User: The target is ESAT-6-like protein: MGSPIVVTFATIQDAANQIKTINGDIRSRLDELKRQVDAVASTWEGQAHSDYMVRQQKWTQAQTEMCQLLDQISAALVQTAEVYQQTETSNARMWGA

The starting antibody Fv, numbered sequentially along each chain, is: VH: QVQLQESGPGLVKPSETLSLTCTVSGFSVNEYPWHWVRQAPGKGLEWLGVIRIDGSTKYNTPFTSRLTISVDTSKNQFSLKLSSVTAADTAVYYCARDDFQGLGHWGQGTLVTVSS VL: EIVLTQSPDFQSVTPKEKVTITCRASQSLVDDLHWYQQKPDQSPKLLIKHISQSVSGIPSRFSGSGSGTDFTLTINSLEAEDAATYYCQQSLLYPFTFGQGTKLEIK

A model of the two together, with the target as the first chain:
Amino acid sequence: MGSPIVVTFATIQDAANQIKTINGDIRSRLDELKRQVDAVASTWEGQAHSDYMVRQQKWTQAQTEMCQLLDQISAALVQTAEVYQQTETSNARMWGA
Amino acid sequence: QVQLQESGPGLVKPSETLSLTCTVSGFSVNEYPWHWVRQAPGKGLEWLGVIRIDGSTKYNTPFTSRLTISVDTSKNQFSLKLSSVTAADTAVYYCARDDFQGLGHWGQGTLVTVSS
Amino acid sequence: EIVLTQSPDFQSVTPKEKVTITCRASQSLVDDLHWYQQKPDQSPKLLIKHISQSVSGIPSRFSGSGSGTDFTLTINSLEAEDAATYYCQQSLLYPFTFGQGTKLEIK
Repeated sequence: MGSPIVVTFATIQDAANQIKTINGDIRSRLDELKRQVDAVASTWEGQAHSDYMVRQQKWTQAQTEMCQLLDQISAALVQTAEVYQQTETSNARMWGA
Repeated sequence: QVQLQESGPGLVKPSETLSLTCTVSGFSVNEYPWHWVRQAPGKGLEWLGVIRIDGSTKYNTPFTSRLTISVDTSKNQFSLKLSSVTAADTAVYYCARDDFQGLGHWGQGTLVTVSS
Repeated sequence: EIVLTQSPDFQSVTPKEKVTITCRASQSLVDDLHWYQQKPDQSPKLLIKHISQSVSGIPSRFSGSGSGTDFTLTINSLEAEDAATYYCQQSLLYPFTFGQGTKLEIK
């Protein structure tokens, strides 16, 4: 009756929580950095300001895509934890009870 | 999904401290920045401040000496304390989540009246 | 502190008309301007982020445009449910600030 390779609900939940915290920190750091660069660029005039506006649109789009991906990863980890919890419950019923 | 609910006393006496709590469900409070916004009766929206993920705060200028925003991760809550209140602080107080691209989630708001 | 000035303060409009609301900033915002809708006795709701980007769950009749200091929220083919107060908000510099609001009523 040894444990299999133990990927338990608790260990996956800890990983999901840690990834959520890291995702939040990355989002916060990128948001503040963008705000700081925007504040500097807001004082630019003419072609420099216009060129920045074009590049800034690409930044905003990339940030949106990254946030969506990070949300998907977090959701996938939660779903994986639920599958392992169901498996652990089924194994307990089959062998113990 | 994400849900925010403000709670606290609806009536506060002048010169006392207004204290509100926002209870967060659906996400951990330490994953996003959190804002307080208020609206005096018949008036527009006024931003009060934010607590960021690293625990740092920024407050609107008139409130820097009176406002404290804090987080309690064990209860998944964040809170507002506004000291030395007057009738001018009567408003609906909203908590909101910073979605990094605007304030995308808001509580229902709670009316706080400052009166004797 | 960045001041946002909306125009008009109030507008009464007929359904299916096109409505525009403007927001002027006291300095360039780059793209750090957002629009909110607040219906009577409700919380504000984010409509448009970063000048012109759509928000999930918001009808496509809402759009935003502008640059620098001048921004516009447009409602194509107004519906009765769009009666609300509309706010612009900047997130370029702390403290964040809102416009004074534009109240929109339907005839």

Model: All structures and binding effects here are predictions from modelled interfaces, not measurements.

User: Heavy Q101, in CDR-H3, hydrogen-bonds to target T64. I would like to ask whether heavy Q101L is bad news for binding.

Model: No, it is predicted to be neither good nor bad, so the starting design remains the reference, the best so far. Leucine loses the hydrogen bond and only grazes target T64, which suggests that this bond contributes little.

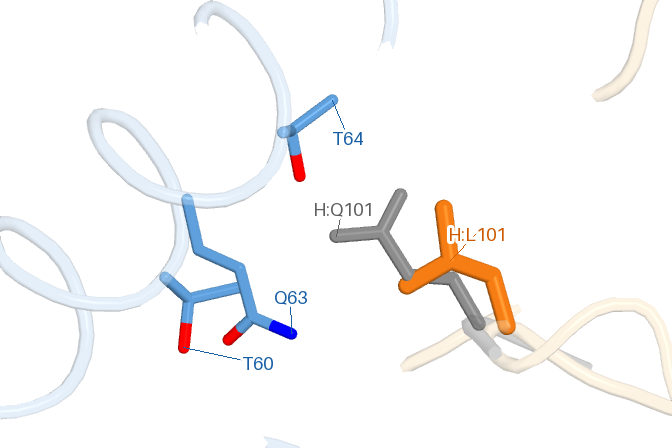
Heavy Q101L beside target T60, Q63 and T64, with the old side chain gray, the new one orange and target residues blue. Only one of the repeated predictions is pictured each time, with dashes for its possible hydrogen bonds; the discussion ignores those that don't recur across predictions.

User: Light S91, in CDR-L3, makes a backbone hydrogen bond to target R35. Can you tell me whether light S91N improves or worsens binding?

Model: Neither; it looks neutral in the prediction, and the reference stays. Asparagine keeps the backbone bond and rests against target R35, while light F96 loses its packing there. One contact may simply replace the other.

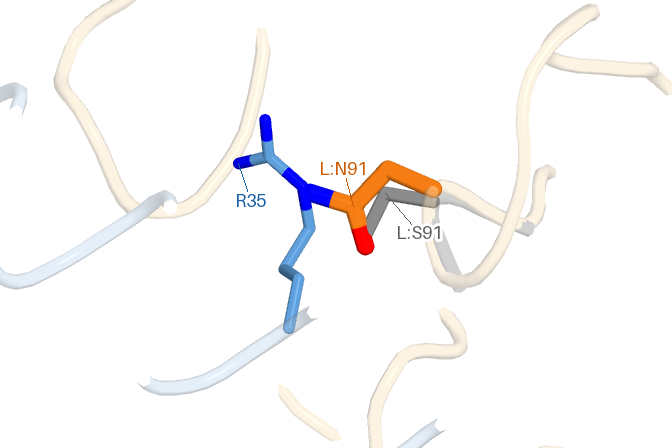
Light S91N beside target R35.

User: Heavy I53, in CDR-H2, lies against target G24 and S28. Does heavy I53V impair binding?

Model: No, it improves predicted binding and joins the reference. Valine touches the same two residues, so the contacts don't explain the gain. Possibly the shorter side chain fits more easily against these small helix residues.

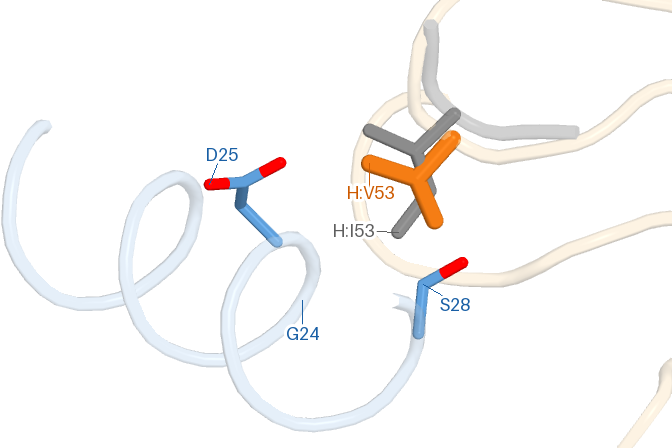
Heavy I53V with target G24, D25 and S28.

User: Light Q27, in CDR-L1, grazes target S42, and light S91 has its backbone bond to target R35. What does light Q27T + light S91D do to affinity?

Model: It lowers predicted affinity sharply, and both edits are dropped. The variant has no reliable pose from which to read contacts. Aspartate near an arginine sounds attractive, but partly burying a charge may cost more than it returns. Neither edit is tested alone.

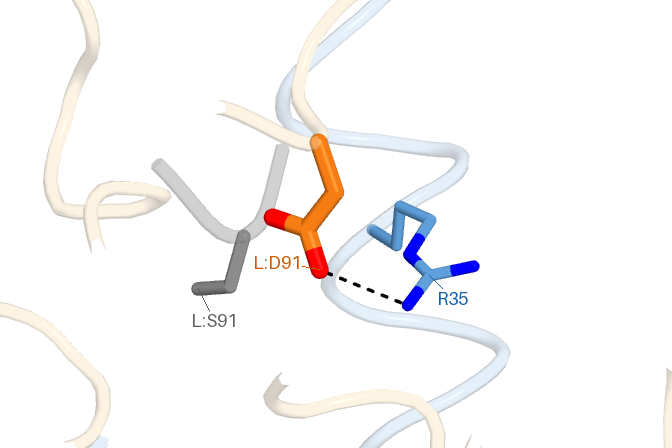
Light S91D beside target R35.

User: Light Q53, in CDR-L2, just reaches target T60, and light F96, in CDR-L3, rests on target R35. Is light Q53S + light F96E bad news for binding?

Model: Yes, predicted binding is worse, and the reference stands. The new contacts are uncertain. An aromatic ring can cover the flat end of an arginine, and glutamate may be a poor substitute despite its charge, though the serine could also matter.

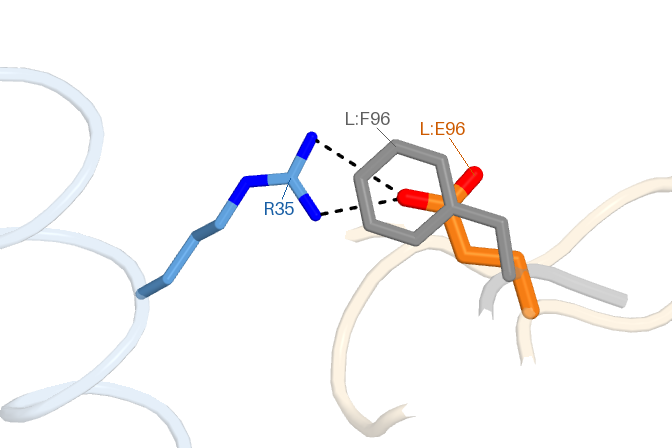
Light F96E beside target R35.

User: Heavy D54, in CDR-H2, has no consistent target contact. Light V30, in CDR-L1, nestles among target D38, S42, Y52, M53 and Q56. Does heavy D54S + light V30D improve or worsen binding?

Model: It greatly worsens predicted binding and is not kept. No dependable pose emerges. The likelier culprit is light V30D, which would put a negative charge into a partly hydrophobic pocket beside target D38.

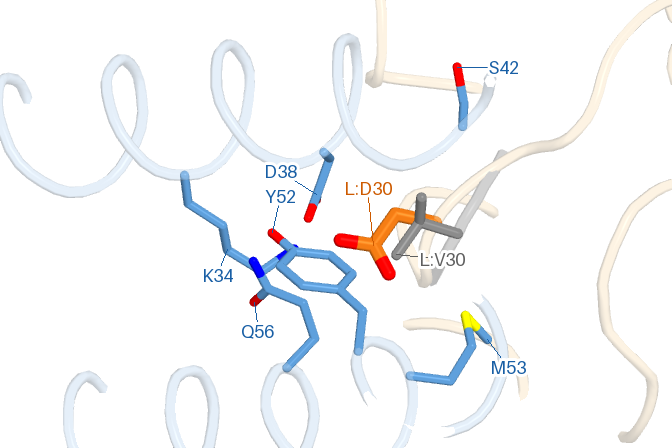
Light V30D, laid onto the reference pose, among target D38, S42, Y52, M53 and Q56.

User: Heavy F100, in CDR-H3, lies across target R27, S28 and D31, and light V30 sits in its pocket. Does heavy F100L + light V30L impair binding?

Model: Yes, modelled binding is impaired, so the reference is unchanged. The pose is unresolved. Both edits preserve hydrophobic character, which points to shape: leucine lacks phenylalanine's flat face and reaches further than valine. Either change could be responsible.

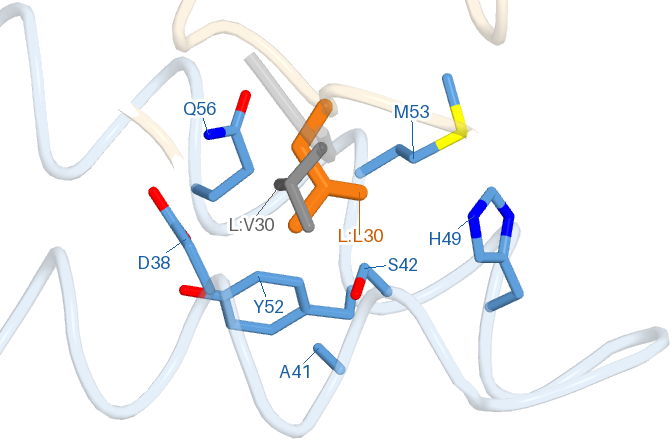
Light V30L among target D38, S42, Y52, M53 and Q56.

User: With light V30 in that same pocket and light F96 against target R35, what does light V30L + light F96W do to affinity?

Model: Predicted affinity falls steeply, and the pair is discarded. The binder cannot be placed with confidence. Both side chains grow, so crowding is plausible. Light V30L now appears in two losing pairs, which casts suspicion on it without isolating it.

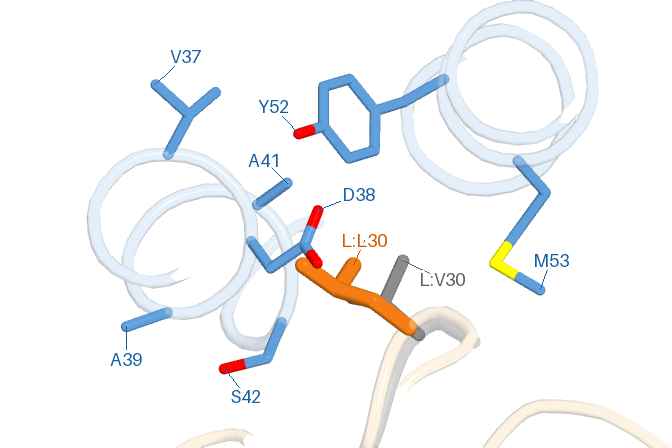
Light V30L, laid onto the reference pose, near target D38, A41, S42, Y52 and M53.

User: Heavy V53 sits against target G24 and S28, and light F96 against target R35. I would like to ask whether heavy V53N + light F96Y is bad news for binding.

Model: Yes, it is predicted to be bad news, and neither edit stays. There is no trustworthy pose. Both edits add polar groups where nonpolar side chains sit, and these may shed water without finding hydrogen-bond partners.

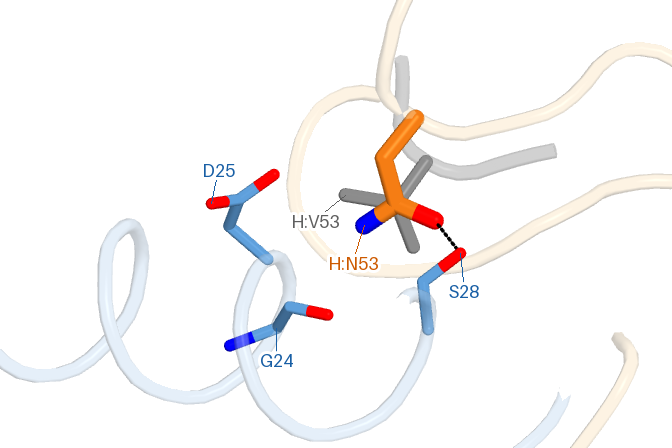
Heavy V53N with target G24, D25 and S28.

User: Heavy F100 covers target R27, S28 and D31, while light L92, in CDR-L3, leans on target D38 and A39. Can you tell me whether heavy F100E + light L92I improves or worsens binding?

Model: It worsens computed binding by a wide margin, so the reference holds. The contacts cannot be assigned. Glutamate removes the ring and could bring a negative charge near target D31, probably a greater disturbance than isoleucine's altered branching.

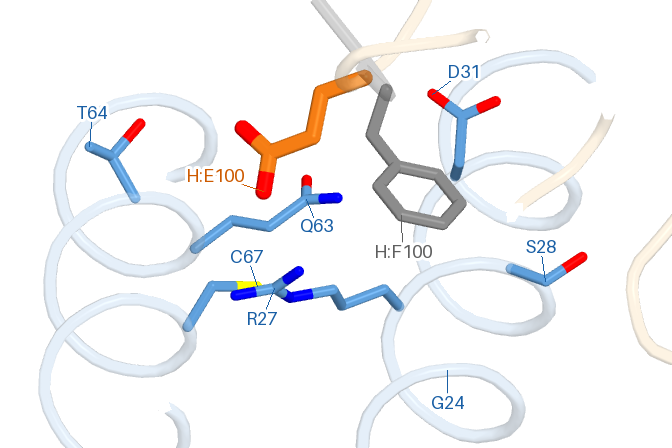
Heavy F100E, laid onto the reference pose, near target R27, S28 and D31.

User: Heavy F100 has those same contacts, and light L93, in CDR-L3, only brushes target A39. Does heavy F100W + light L93F impair binding?

Model: Yes, predicted binding is impaired, and the pair is dropped. Tryptophan still covers target R27, S28 and D31, light F93 presses on target A39, and light V30 gains target A41. These added contacts don't explain the loss, though the larger rings may fit with some strain.

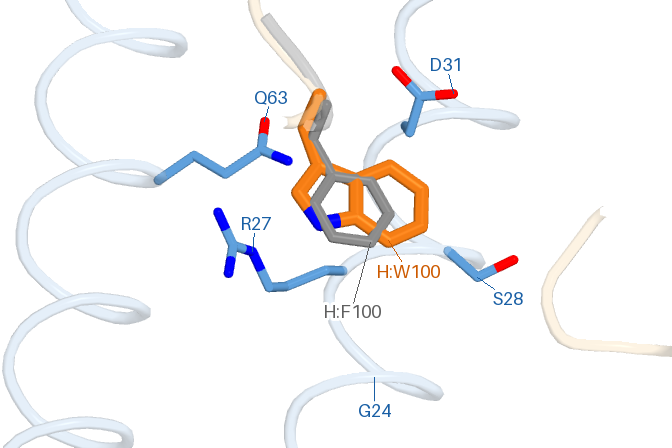
Heavy F100W with target R27, S28 and D31.

User: Heavy P33, in CDR-H1, makes no lasting target contact. Light D32, in CDR-L1, forms a salt bridge with target K34 but lies close to target D38. What does heavy P33E + light D32N do to affinity?

Model: It raises predicted affinity, and this becomes the reference. Light N32 hydrogen-bonds to both target K34 and D38, plausibly turning a repulsion into a useful contact. Heavy E33 hydrogen-bonds to target S28, although it approaches the like charge of target D31.

Elsewhere, light Y94 bonds to target R35, heavy V53 reaches target D25, and heavy R52 comes near the like charge of target R35. The gain cannot be divided between the two edits.

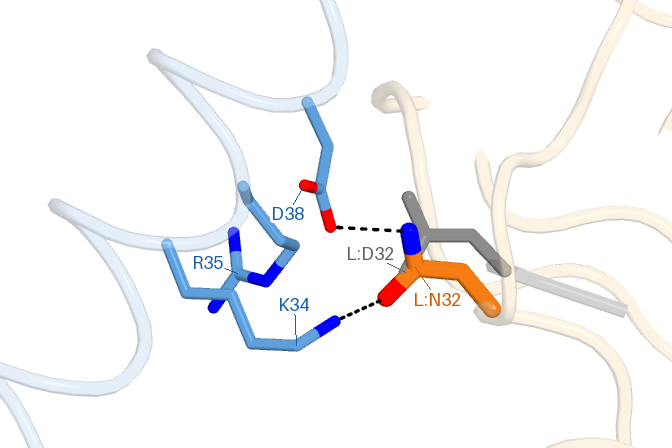
Light D32N with target K34, R35 and D38.

User: Heavy N30, in CDR-H1, touches target T21, and heavy V53 now meets target G24, D25 and S28. Is heavy N30T + heavy V53L bad news for binding?

Model: No, the prediction is neither good nor bad, and the reference stays. Heavy T30 only skims target T21, and heavy L53 keeps target G24 and S28 but loses D25. Heavy E33 is no longer close to target D31, so less repulsion may offset less packing.

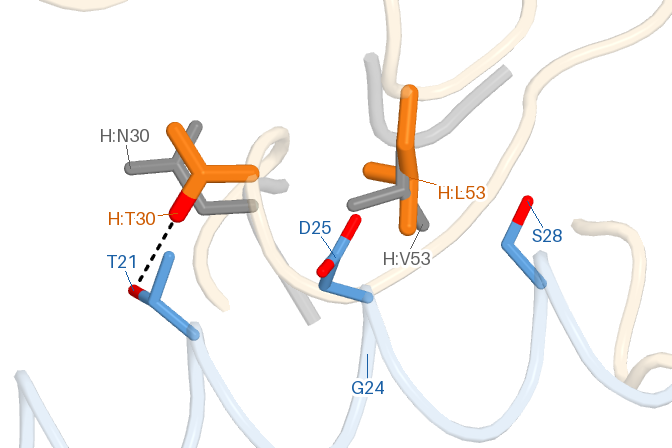
Heavy N30T + heavy V53L with target T21, G24, D25 and S28.

User: Heavy Q101 hydrogen-bonds to target T64, and light L93 brushes target A39. Does heavy Q101R + light L93K improve or worsen binding?

Model: It improves predicted binding, and both edits enter the reference. Heavy R101 lies against target D31 and R35, while light K93 just reaches target R35. Heavy F100 trades target R27 and S28 for T60 and Q63, heavy F27 gains target D71, and heavy V53 loses target D25.

Added positive charge may suit this acid-rich surface, but neither new residue shows a salt bridge, so the repacking may matter as much.

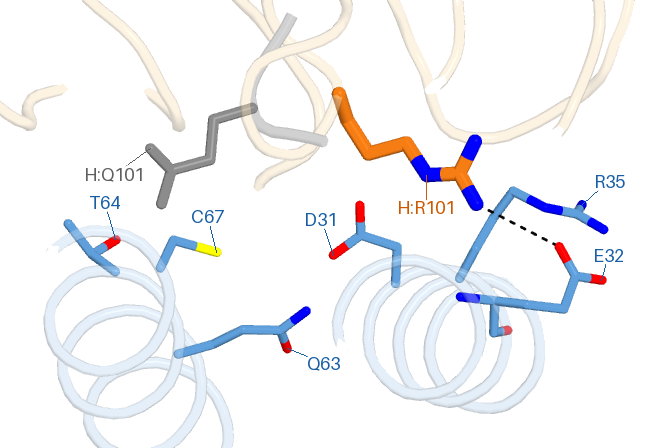
Heavy Q101R with target D31, E32, R35 and T64.

User: Heavy N30 now skims target K20, T21 and G24, and heavy R101 rests on target D31 and R35. Does heavy N30S + heavy R101L impair binding?

Model: No, it improves modelled binding, giving a new reference. Both new residues keep their predecessors' contacts. Heavy F100 adds target K34 and T64, and heavy E33 settles against target S28. Packing is lost between heavy F27 and target D71, and between light D31 and target Q56.

Leucine may fill the space without putting a positive charge beside target R35, though the serine could contribute. The same leucine is neutral in the first round, where it only grazes target T64, so its value probably depends on its surroundings.

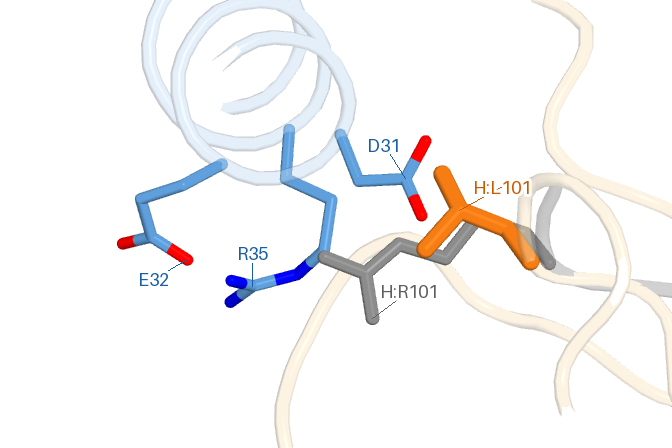
Heavy R101L with target D31, E32 and R35.

User: Heavy Y32, in CDR-H1, lies against target R27 and hydrogen-bonds to it and to target D71. Light F96 now hardly meets target R35. What does heavy Y32T + light F96H do to affinity?

Model: It lowers predicted affinity greatly, and the reference holds. Heavy T32 has no stable contact, light H96 only grazes target R35, and the binder shifts. Heavy E31 loses target K20, R27 and S74, and heavy E33 nears the like charge of target E32. New salt bridges from heavy E33 and D98 to target R35 do not compensate. The tyrosine probably anchors its loop, although the histidine may share the blame.

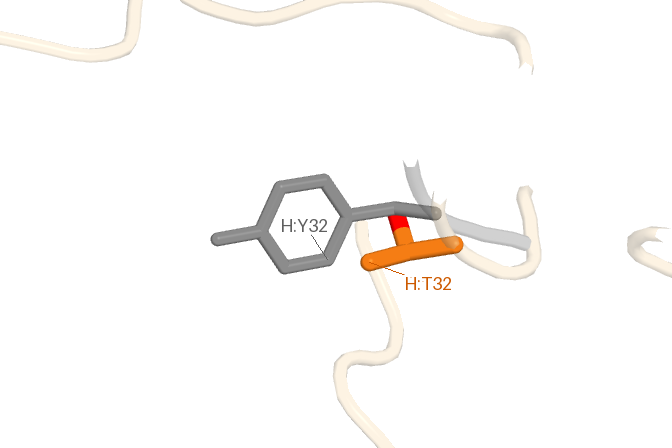
Heavy Y32T, with the old binder laid onto the new pose and no target residue close enough to draw.

User: Light V30 still sits among target D38, S42, Y52, M53 and Q56, and light F96 grazes target R35. Is light V30R + light F96E bad news for binding?

Model: Yes, very bad news in the prediction, and neither edit is kept. No reliable pose is available. Arginine is probably too long and polar for the valine's pocket, even with target D38 nearby, but light F96E also features in an earlier loss.

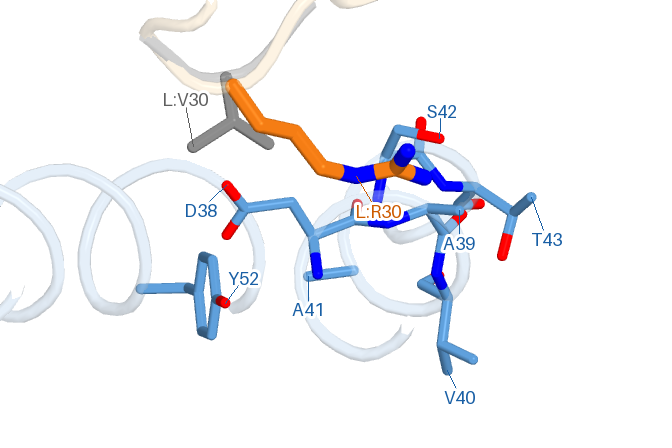
Light V30R, laid onto the reference pose, near target D38, A41, S42 and Y52.

User: Heavy E31, in CDR-H1, rests on target K20, hydrogen-bonds to target S74 and makes a backbone bond to target R27. Heavy V53 meets target G24 and S28. Can you tell me whether heavy E31Q + heavy V53Y improves or worsens binding?

Model: It worsens predicted binding severely, leaving the reference in place. Heavy Q31 bonds instead to the backbone of target K20 and T21, and heavy Y53 lies on target S28 and E32. Heavy Y32 gains target G24 but loses its bond to target D71, heavy E33 loses target S28, and heavy F100 returns to target R27 and S28. The bulky tyrosine, the lost charge or both may unsettle the CDR-H1 network.

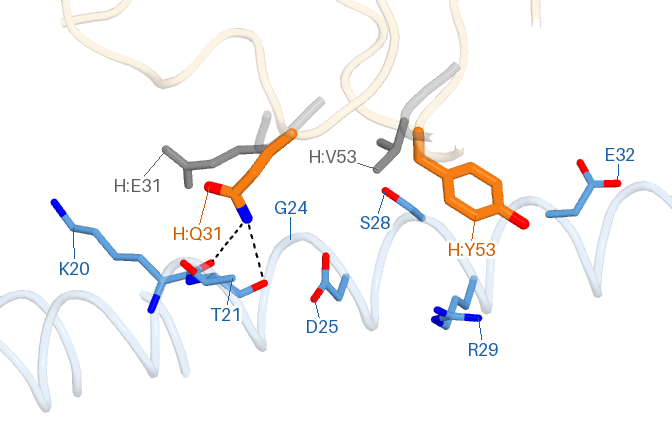
Heavy E31Q + heavy V53Y, with the old binder laid onto the new pose, near target K20, T21, G24, S28 and E32.

User: Which design comes out best overall?

Model: The current reference, which carries heavy N30S + P33E + I53V + Q101L and light D32N + L93K. It is predicted to bind far better than the start, and its interface is modelled with confidence.

Its sequence is: VH: QVQLQESGPGLVKPSETLSLTCTVSGFSVSEYEWHWVRQAPGKGLEWLGVIRVDGSTKYNTPFTSRLTISVDTSKNQFSLKLSSVTAADTAVYYCARDDFLGLGHWGQGTLVTVSS VL: EIVLTQSPDFQSVTPKEKVTITCRASQSLVDNLHWYQQKPDQSPKLLIKHISQSVSGIPSRFSGSGSGTDFTLTINSLEAEDAATYYCQQSLKYPFTFGQGTKLEIK

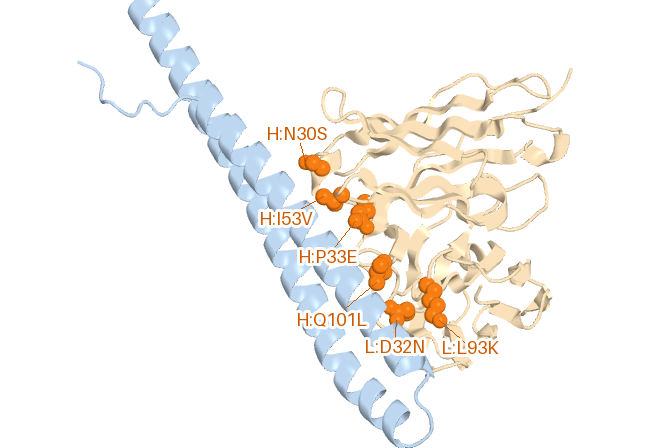
The whole final complex, with the target pale blue, the binder pale orange and side chains that differ from the start as orange spheres.

User: What does this target want from a binder?

Model: The predictions favor close-fitting side chains against its helices, though most of the evidence comes from paired edits. On the heavy chain, they favor Y32 bridging target R27 and D71, flanked by the hydrogen-bonding heavy E31 and E33. They also favor compact heavy V53 against target G24 and S28, the only gain isolated to one edit. In CDR-H3, aromatic F100 covers target K34, T60, Q63 and T64, and nonpolar heavy L101 meets target D31 and R35.

On the light chain, they favor small, hydrophobic V30 by target Y52 and M53, and neutral light N32 between target K34 and D38. Light L92 and F96 are best left alone, since every pair that changes either fares worse. The salt bridges from heavy R52 to target E32 and from light D31 to target K34 persist but are untested.

The predictions argue against charge or extra bulk at light 30, replacing the rings at heavy 32 and 100, and adding acids at light 91 or 96 merely because target R35 is near.